# Questions put to a helical target: an antibody Fv against a DUF4164 family protein

The target is a DUF4164 family protein from Gammaproteobacteria.

Target sequence: MSNDTLDKLREELDDLGERLKRERDELQVKLNLAKLEAREEWDEAEHKWEHFRAKAARVGREAGEASKEVGAAARLLAEEVKEAYRRIRRLL

Starting design, VH and VL, each numbered sequentially along its own chain: VH: EVQLVESGGGLVQPGGSLRLSCATSGYTFLHSDFHWMRQAPGKGLEWVAGISTILERPSHNQRFMDRFTISVDKSTSTAYMQMNSLRAEDTAVYYCARKDDADPPFDPGELYVWGQGTLVTVSS VL: DIQMTQSPSSLSASVGDRVTITCRASQDVDDFVNWYQQKPGKAPKLLIYYDDLLASGVPSRFSGSGSGTDYTLTISSLQPEDFATYYCQQDYRKPQTFGQGTKVEIK

The two are predicted to dock like this:
């Protein structure tokens, strides 16, 4: 994988991370008044969010095709985080 | 550089109470969780309690039953632990730790930042 | 509660040796394992988080690996400053729990 391709992947993951972080921060404020069910869903969402962060941090540490696989895993985790936040919003 | 400063330790009789404080310095508002860990002399590490600053949702290690209560002051990013009904086996160094996820691009330079610890001695 | 069983409890090794410390969780902790180094009279220092991510300023001779219930800290070439006690920690479920520690002594 070229340096230019790795840079573009890192930028993509940074942008996804920033958008998810904003949504995360928004939901935390609303959870103060939420039902217990929403708070329990939050704990599982936090595990997915932390996994996304870990995978995103690993991009650029791996060479060639390994960085591509870690990046693909990070994208899938970002989608799982988004879906977890949608479930939480439905409970709010 | 961000620091955590524990205070409030000291010598106390069995059955007594202490309030530990954990203050941050050189730091602005962050979305963080705070934790208390402890280490008895010559022993390993043990998690005592944690709290989310935003949710103000405490979690306590059931080993201590309801004797220890964690709290935060959001305006000063200061965490507290009220310790009641102290026993000799509670003698330990108590560490405050902050779990931080604020750094973009969520660069995890330090997941946990630990303070230097404060000694609590429970003895007649 | 999730128990973390760390081995060995202590070891002696020479400068330059490869050192391996293992930690077994009583249930799957989904890579939420951190590793700490602690020297006498000091607070623990984070070395590795999320199984295999190196904390800032930590030398690259330290590495983590594992999955599920089995996790490993490796020091590829032991240095004199690595004499310390090492702890694993799971941060997957509350209460968070630590292994009992591994004391590394230099021969």
């Amino acid at each position: 994988m070229s340096n230019d391709t790795l840079d573009k992947l890192r930028e993509e993951l940074d942008d996804l991370g920033e958008r998810l972080k904003r949504e995360r921060d928004e939901l935390q404020v609303k959870l103060n008044l939420a039902k217990l069910e929403a708070r329990e869903e939050w704990d599982e969402a936090e595990h997915k969010w932390e996994h996304f962060r870990a995978k995103a941090a690993r991009v650029g540490r791996e060479a060639g095709e390994a960085s591509k696989e870690v990046g693909a895993a990070a994208r899938l985790l970002a989608e799982e985080v988004k879906e977890a936040y949608r479930r939480i919003r439905r409970l709010l | 550089e961000v620091q955590l400063v524990e205070s409030g330790g000291g010598l106390v009789q069995p059955g007594g109470s202490l309030r530990l404080s954990c203050a941050t310095s050189g730091y602005t508002f962050l979305h963080s969780d705070f934790h208390w860990m402890r280490q008895a002399p010559g022993k390993g590490l043990e998690w005592v309690a944690g709290i989310s600053t935003i949710l103000e949702r405490p979690s306590h290690n059931q080993r201590f039953m309801d004797r220890f209560t964690i709290s935060v002051d959001k305006s000063t990013s200061t965490a507290y632990m009220q310790m009641n009904s102290l026993r000799a086996e509670d003698t330990a160094v108590y560490y405050c730790a902050r779990k931080d996820d604020a750094d973009p691009p969520f660069d995890p330079g330090e997941l946990y930042v630990w303070g230097q610890g404060t000694l609590v001695t429970v003895s007649s | 509660d999730i128990q973390m069983t760390q081995s060995p409890s202590s070891l002696s090794a020479s400068v330059g040796d490869r050192v391996t410390i293992t930690c077994r969780a009583s249930q799957d902790v989904d890579d939420f394992v951190n590793w700490y180094q602690q020297k006498p009279g000091k607070a623990p220092k984070l070395l590795i988080y999320y199984d295999d991510l190196l904390a800032s300023g930590v030398p690259s001779r330290f590495s983590g690996s594992g999955s599920g219930t089995d996790y490993t800290l490796t020091i590829s070439s032991l240095q004199p400053e690595d004499f310390a006690t090492y702890y694993c920690q799971q941060d997957y479920r509350k209460p968070q729990t630590f292994g009992q520690g591994t004391k590394v002594e230099i021969k």

Every statement about binding here is a prediction drawn from a modelled interface; the structures and outcomes alike are computed, and nothing has been measured.

## 1. VL, Y to F at position 50

Y50 sits in CDR-L2 of VL, where its ring rests against the target's E50 and A54. What happens if the ring stays but the hydroxyl goes?

Prediction: the mutation is expected to leave binding about where it was, so the best design so far keeps Y50. F50 now lies against the target's H51 and A54. Elsewhere, VH K99 loses its salt bridge with the target's E50, and VH P108 loses its contact with A57. The likely reason for so little change is that the aromatic surface survives.

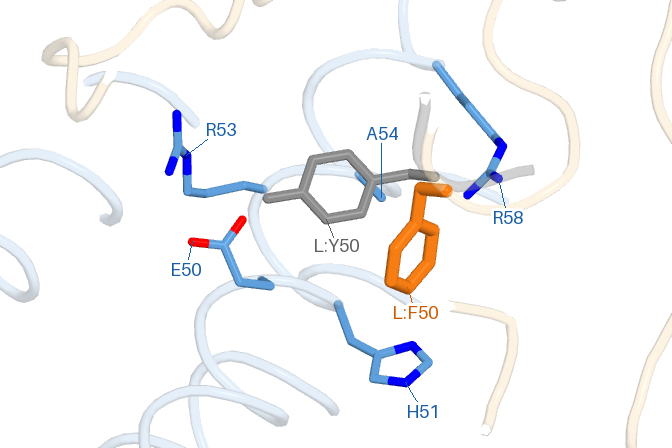
VL Y to F at position 50, old side chain gray and new one orange, with the target's E50, H51, R53, A54 and R58 in blue. These views use one predicted model apiece and draw its polar contacts as dashes; the text follows the consensus of the predictions, so the two can differ.

## 2. VL, Y to N at position 50

Same position, same starting contacts with the target's E50 and A54. What if the ring itself is replaced by a short polar side chain?

Prediction: this mutation is predicted to diminish binding, and Y50 stays. N50 only grazes E50 and A54. VH P104 picks up contacts with the target's G17 and E18, and VH F106 with A57, while the K99 salt bridge and the P108 contact disappear, just as they did with F50. Since those two losses are shared, the missing ring is the likelier culprit.

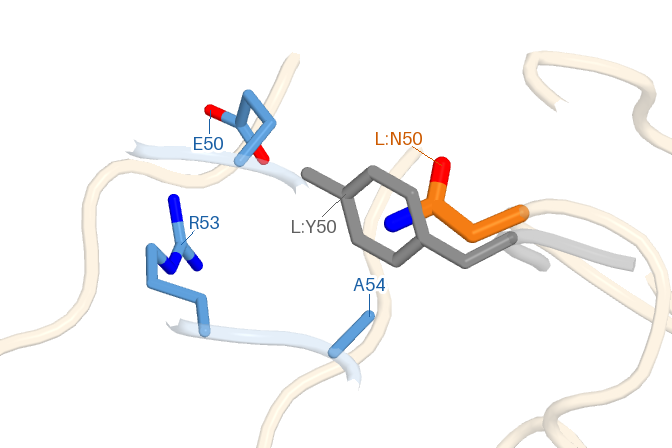
VL Y to N at position 50, with the target's E50, R53 and A54.

## 3. VL, F to W at position 32

F32, in CDR-L1 of VL, nestles against the target's H47, E50 and H51. Would a larger aromatic side chain do the same job?

Prediction: the W32 variant is far less likely to bind, by the model, and F32 is kept. The modelling finds no placement it can trust, so there are no new contacts to read. Perhaps the bulkier tryptophan is too large for this spot, but that is only an inference.

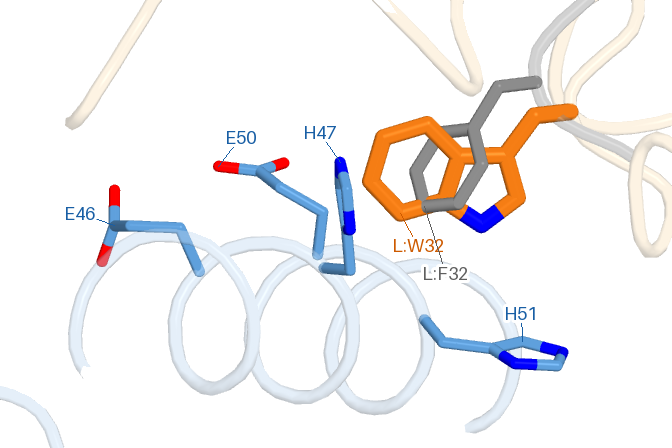
VL F to W at position 32, with the target's E46, H47, E50 and H51.

## 4. VH, P to N at position 105

P105 lies in CDR-H3 of VH and, in this design, makes no lasting contact with the target. Does that make it free to change?

Prediction: the mutation is predicted to destabilize the complex severely, so P105 remains. Again no reliable placement emerges. The contacts do not explain the result. Proline is more rigid than asparagine, so the shape of the loop may matter here.

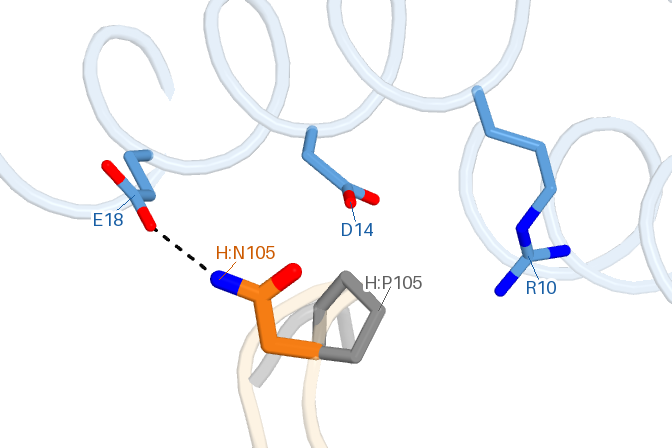
VH P to N at position 105, with the target's R10, D14 and E18.

## 5. VH, K to F at position 99

K99, also in CDR-H3, forms a salt bridge with the target's E50. Can a greasy ring stand in for a positive charge?

Prediction: binding is predicted to fall sharply, and K99 stays. The model offers no dependable pose for F99. Phenylalanine cannot pair with an acid, yet that can't be the whole story: the same bridge vanished with F50 in VL at almost no predicted cost.

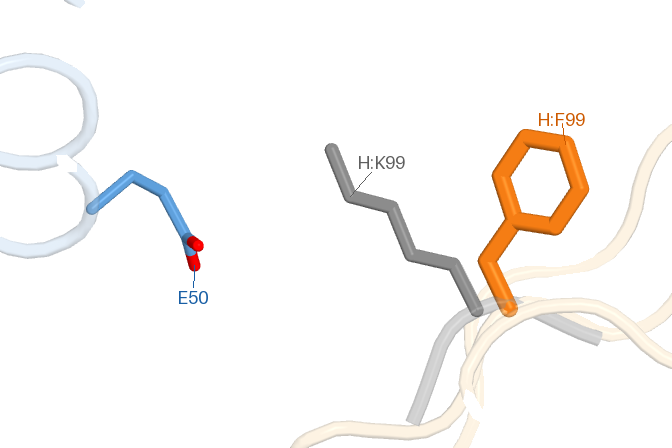
VH K to F at position 99, with the target's E50.

## 6. VH, F to T at position 106

F106, in CDR-H3, lies against the target's G17. What if this large ring gives way to a small side chain with a hydroxyl?

Prediction: the mutation is predicted to boost binding, and T106 is carried forward into the best design so far. T106 hydrogen-bonds to the target's D14 and sits against D14 and A56. Nearby, VH D101 gains a salt bridge with the target's K21. A small polar side chain plausibly suits a spot beside an acid better than a bulky ring does.

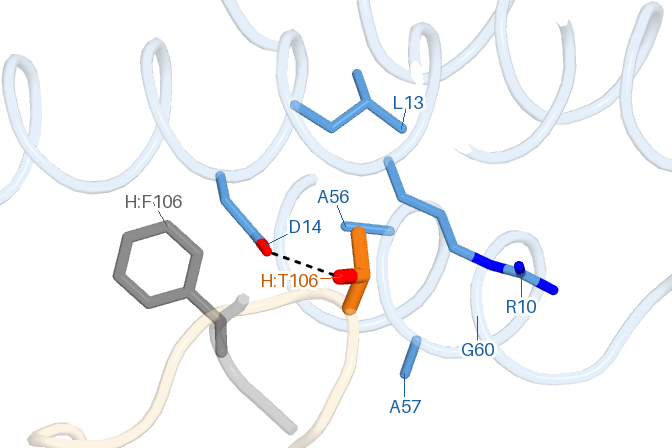
VH F to T at position 106, the old binder laid onto the new pose, with the target's R10, L13, D14, A56, A57 and G60.

## 7. VL, Y to N at position 92

Y92, in CDR-L3 of VL, touches the target's H47 twice over: its ring lies against it, and its backbone hydrogen-bonds to it. Is a hydrogen bond alone enough?

Prediction: evidently not, for the variant is far less likely to bind, by the model, and Y92 stays. N92 does hydrogen-bond to H47, but the ring's contact is gone. An uncomfortable closeness between VH R57 and the target's R39, both positive, also disappears, without rescuing the design. Loss of the aromatic surface is the probable reason.

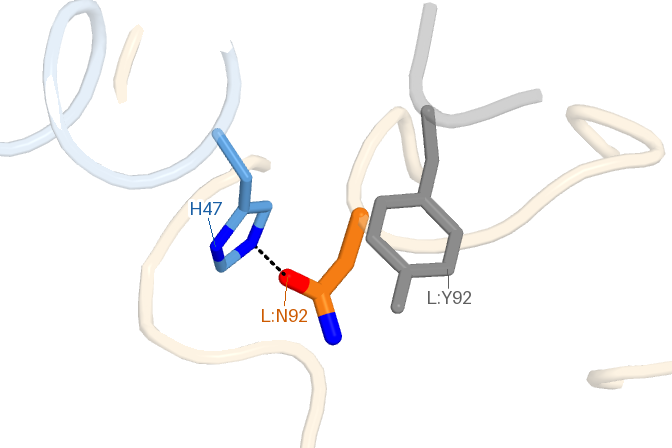
VL Y to N at position 92, with the target's H47.

## 8. VH, L to T at position 55

L55, in CDR-H2 of VH, leans on the target's Q28 and L31. What does a smaller, more polar side chain do here?

Prediction: the complex is predicted to be more stable, and T55 joins T106 in the best design so far. T55 keeps Q28 and exchanges L31 for V29. The closeness of VH R57 to the target's R39 goes, as does contact between VH D101 and K21. Relief of that like-charge pairing may contribute.

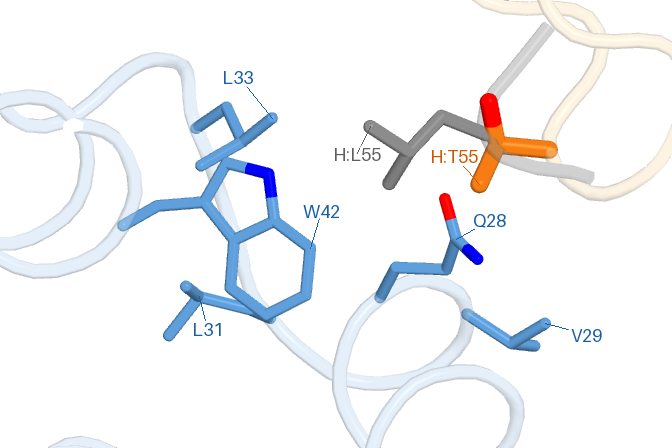
VH L to T at position 55, with the target's Q28, V29, L31, L33 and W42.

## 9. VL, Y to I at position 92

Back to Y92, with its ring and backbone both engaged with the target's H47. If asparagine lacks bulk, would a greasy side chain without a ring serve?

Prediction: binding is again predicted to drop steeply, and Y92 stays. I92 still lies against H47, but the backbone hydrogen bond is lost. Neither replacement has an aromatic ring, which is probably what this position misses.

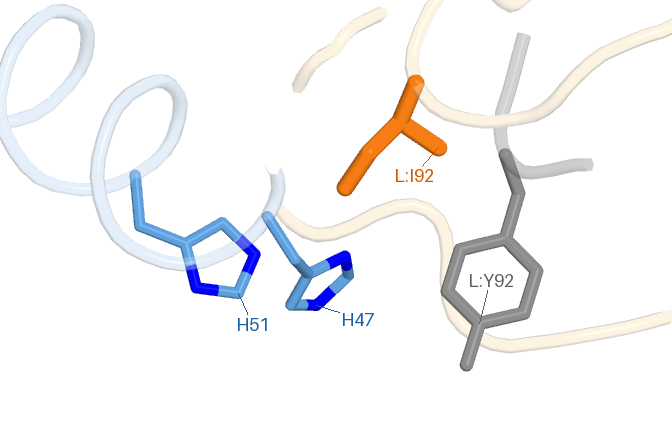
VL Y to I at position 92, with the target's H47 and H51.

## 10. VH, H to N at position 31 and A to Y at position 102; VL, D to E at position 30

Three mutations arrive together. H31, in CDR-H1, has no steady contact; A102, in CDR-H3, merely brushes the target's R53; VL D30, in CDR-L1, hydrogen-bonds to H51 and lies against it. What does the set do?

Prediction: the trio is predicted to boost binding, and all three are carried forward. N31 skims the target's K21 and D25, Y102 settles against K21 and W49, and E30 keeps the hydrogen bond to H51. VH P105 moves from G17 and E18 to D14 and F52, with a backbone-to-backbone hydrogen bond to A57; VH D103 is no longer close to the like-charged E18. Y102's added aromatic surface may help, but the trial cannot divide the credit.

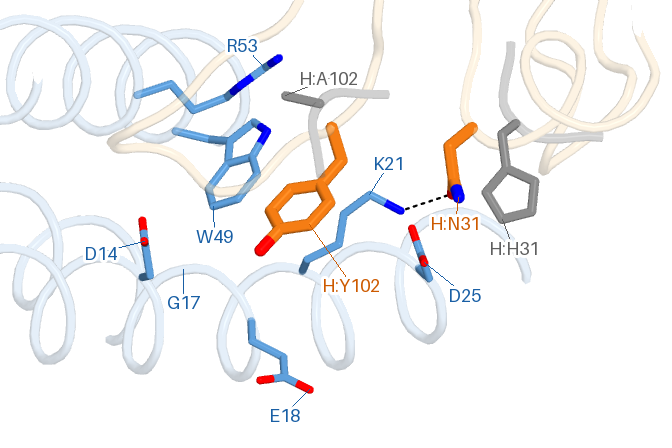
VH A to Y at position 102 and H to N at position 31, with the target's D14, G17, E18, K21, D25, W49 and R53.

## 11. VH, S to N at position 52, E to G at position 56 and L to M at position 111

S52 and E56 are in CDR-H2, L111 in CDR-H3. S52 only skims the target's Q28; the other two touch nothing steadily. Do quiet positions matter?

Prediction: binding is predicted to hold about level, so none of the three is adopted. N52 still skims Q28, G56 touches nothing, and M111 brushes R53. VH N31 gains hydrogen bonds to D25 and Q28, and R57 reaches L33; but I54 leaves Q28, and R57 loses hydrogen bonds to the backbone of Q28 and V29. These gains and losses may roughly offset each other.

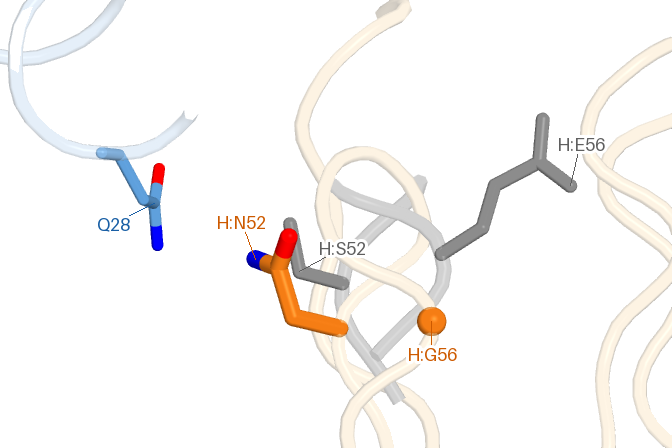
VH S to N at position 52 and E to G at position 56, with the target's Q28.

## 12. VH, T to G at position 55, Y to F at position 102 and P to G at position 104

T55 rests on the target's Q28 and V29, Y102 on K21 and W49, while P104, in CDR-H3, grazes D14. How much is lost if all three are trimmed?

Prediction: little, it seems; the complex is predicted to be about as stable as before, and the best design so far is unchanged. G55 grazes Q28, F102 skims K21, W49 and R53, and G104 still grazes D14. VH P105 gains G17 and A56, while R57 loses its hydrogen bond to V29's backbone. The new P105 contacts may compensate.

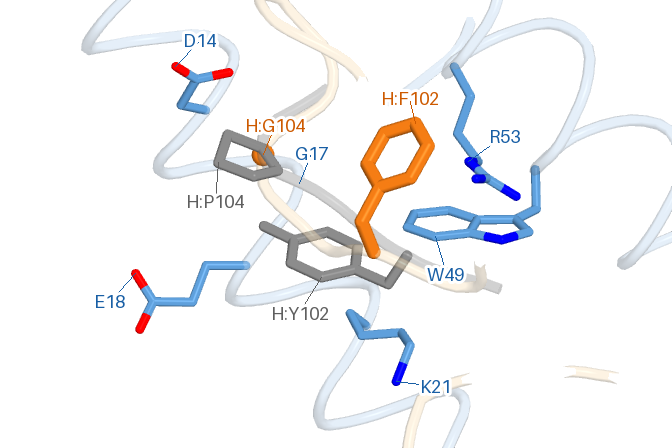
VH Y to F at position 102 and P to G at position 104, with the target's D14, G17, E18, K21, W49 and R53.

## 13. VH, T to I at position 106; VL, F to T at position 32 and Y to W at position 50

T106 now touches the target's R10, L13, D14 and A56, and hydrogen-bonds to D14 through both side chain and backbone. VL F32 rests on H47, E50 and H51; VL Y50 hydrogen-bonds to H51 and lies against H51 and A54. Can all three be exchanged?

Prediction: the variant is far less likely to bind, by the model, and all three originals stay. No trustworthy pose appears, so no replacement contacts can be described. Isoleucine lacks threonine's hydroxyl and threonine lacks phenylalanine's ring, but blame cannot be shared out.

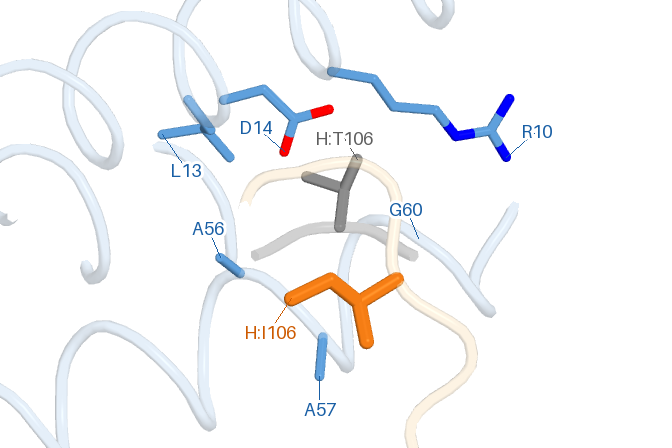
VH T to I at position 106, the variant laid onto the earlier design's pose, with the target's R10, L13, D14, A56, A57 and G60.

## 14. VH, I to F at position 54

I54, in CDR-H2, lies against the target's Q28. Is there room for something larger?

Prediction: the mutation is predicted to destabilize the complex badly, and I54 stays. F54 still touches Q28, yet its neighbour R57 loses its hydrogen bonds to the backbone of Q28, V29 and L31 and ends up near the like-charged R39. The larger ring may be disturbing R57.

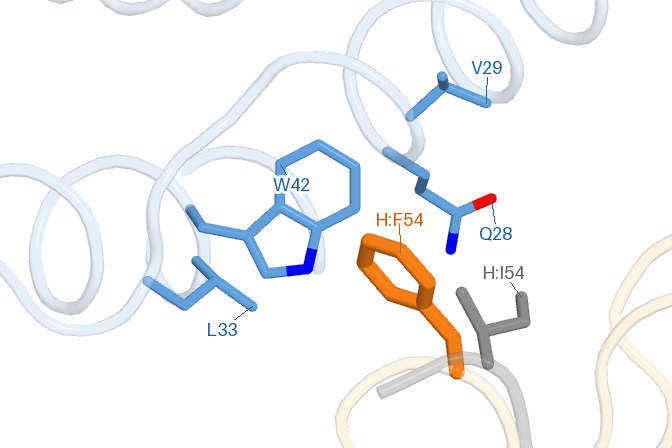
VH I to F at position 54, the old binder laid onto the new pose, with the target's Q28, V29, L33 and W42.

## 15. VH, P to T at position 105; VL, Y to W at position 49 and L to Q at position 54

P105 now touches the target's D14 and F52 and shares a backbone hydrogen bond with A57. VL Y49, a framework residue, brushes A57; VL L54, in CDR-L2, brushes R61. Can gains in VL pay for a change in VH?

Prediction: not here; binding is predicted to diminish, and the originals stay. W49 rests on A54 and A57, and Q54's backbone hydrogen-bonds to R61, but T105 has no steady contact. Y102 gains G17 and R53, P104 gains D14, T106 loses R10 and L13, and R57 loses V29's backbone. The loss of P105's contacts is a plausible cause, though not an isolated one.

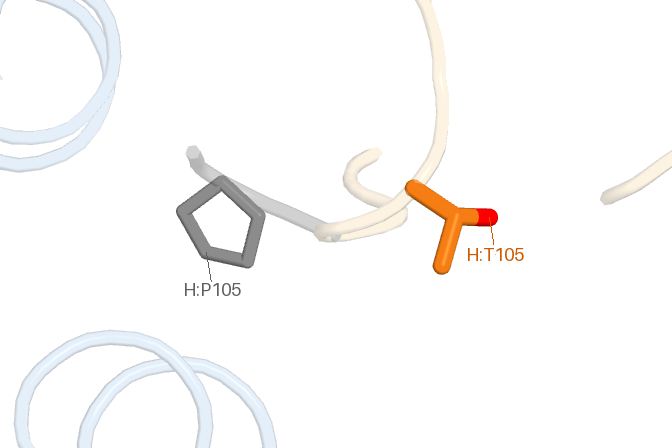
VH P to T at position 105, the old binder laid onto the new pose, with no target residue close enough to be drawn.

## 16. VH, P to H at position 104 and T to I at position 106; VL, L to F at position 53

P104 grazes the target's D14, T106 has its contacts and hydrogen bonds around D14, and VL L53, in CDR-L2, lies against A54, R58 and R61. What if all three grow or turn greasier?

Prediction: binding is predicted to fall heavily, and none is adopted. The whole pose shifts. H104 brushes R53; I106 keeps D14 and A56 but no hydrogen bond; F53 touches A57, R58 and R61. P105 gains G17, T55 leaves Q28, and R57 loses the backbone of Q28 and V29 and crowds R39. Isoleucine's lack of a polar group may hurt beside D14, but the mutations are not separated.

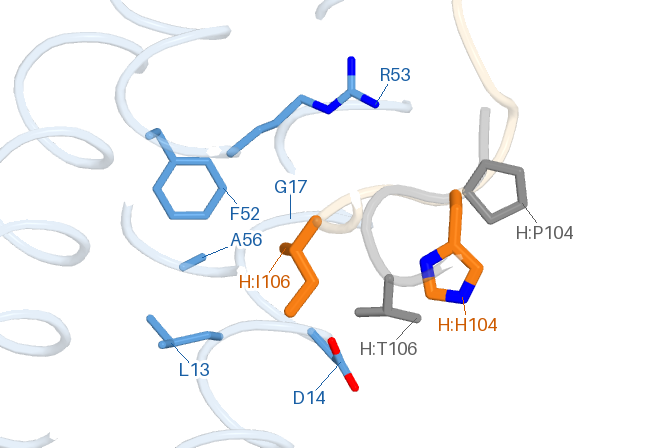
VH T to I at position 106 and P to H at position 104, the old binder laid onto the new pose, with the target's L13, D14, G17, F52, R53 and A56.

## The overall best design

The overall best carries N31, T55, Y102 and T106 in VH and E30 in VL, and is predicted to bind far better than the starting design.

Final design, VH and VL: VH: EVQLVESGGGLVQPGGSLRLSCATSGYTFLNSDFHWMRQAPGKGLEWVAGISTITERPSHNQRFMDRFTISVDKSTSTAYMQMNSLRAEDTAVYYCARKDDYDPPTDPGELYVWGQGTLVTVSS VL: DIQMTQSPSSLSASVGDRVTITCRASQDVEDFVNWYQQKPGKAPKLLIYYDDLLASGVPSRFSGSGSGTDYTLTISSLQPEDFATYYCQQDYRKPQTFGQGTKVEIK

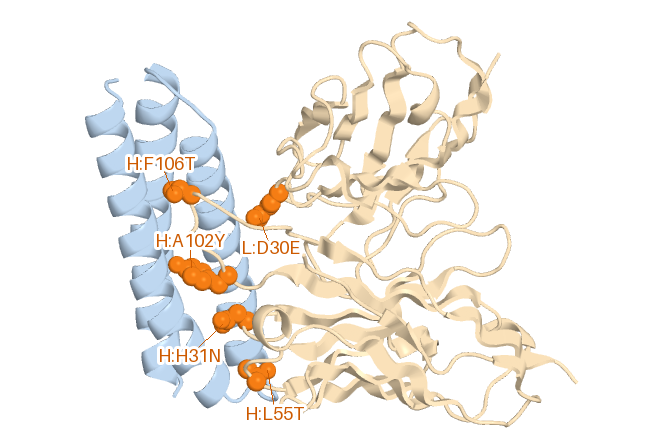
The whole final complex, target pale blue and binder pale orange, with the side chains that differ from the start as orange spheres.

## What does this target want from a binder?

On the VL side, the predictions favor aromatic side chains around the target's H47 and H51. Keep Y92: both ringless replacements fare far worse. Keep F32, since tryptophan fails alone and threonine fails in company. At position 50, tyrosine or phenylalanine serves; asparagine is poorer, and tryptophan is doubtful, tried only in a failing group.

On the VH side, position 106 favors a small side chain that can hydrogen-bond to the target's D14. Phenylalanine is worse there, and isoleucine appears only in combinations that fail. Keep P105, because asparagine alone and threonine in company both lose ground. Keep K99 too, although its salt bridge does not explain why.

In CDR-H2, keep I54 and avoid phenylalanine there; R57's hydrogen bonds to the target's backbone may depend on it. Threonine beats leucine at position 55, while glycine seems tolerable within a group. Y102 and E30 arrive in a winning set, so their separate worth is unknown. Finally, acids facing the target's basic residues, VH D101 with K21 and R24 and VL D52 with R58, make sensible charge pairs, though no trial changes either one.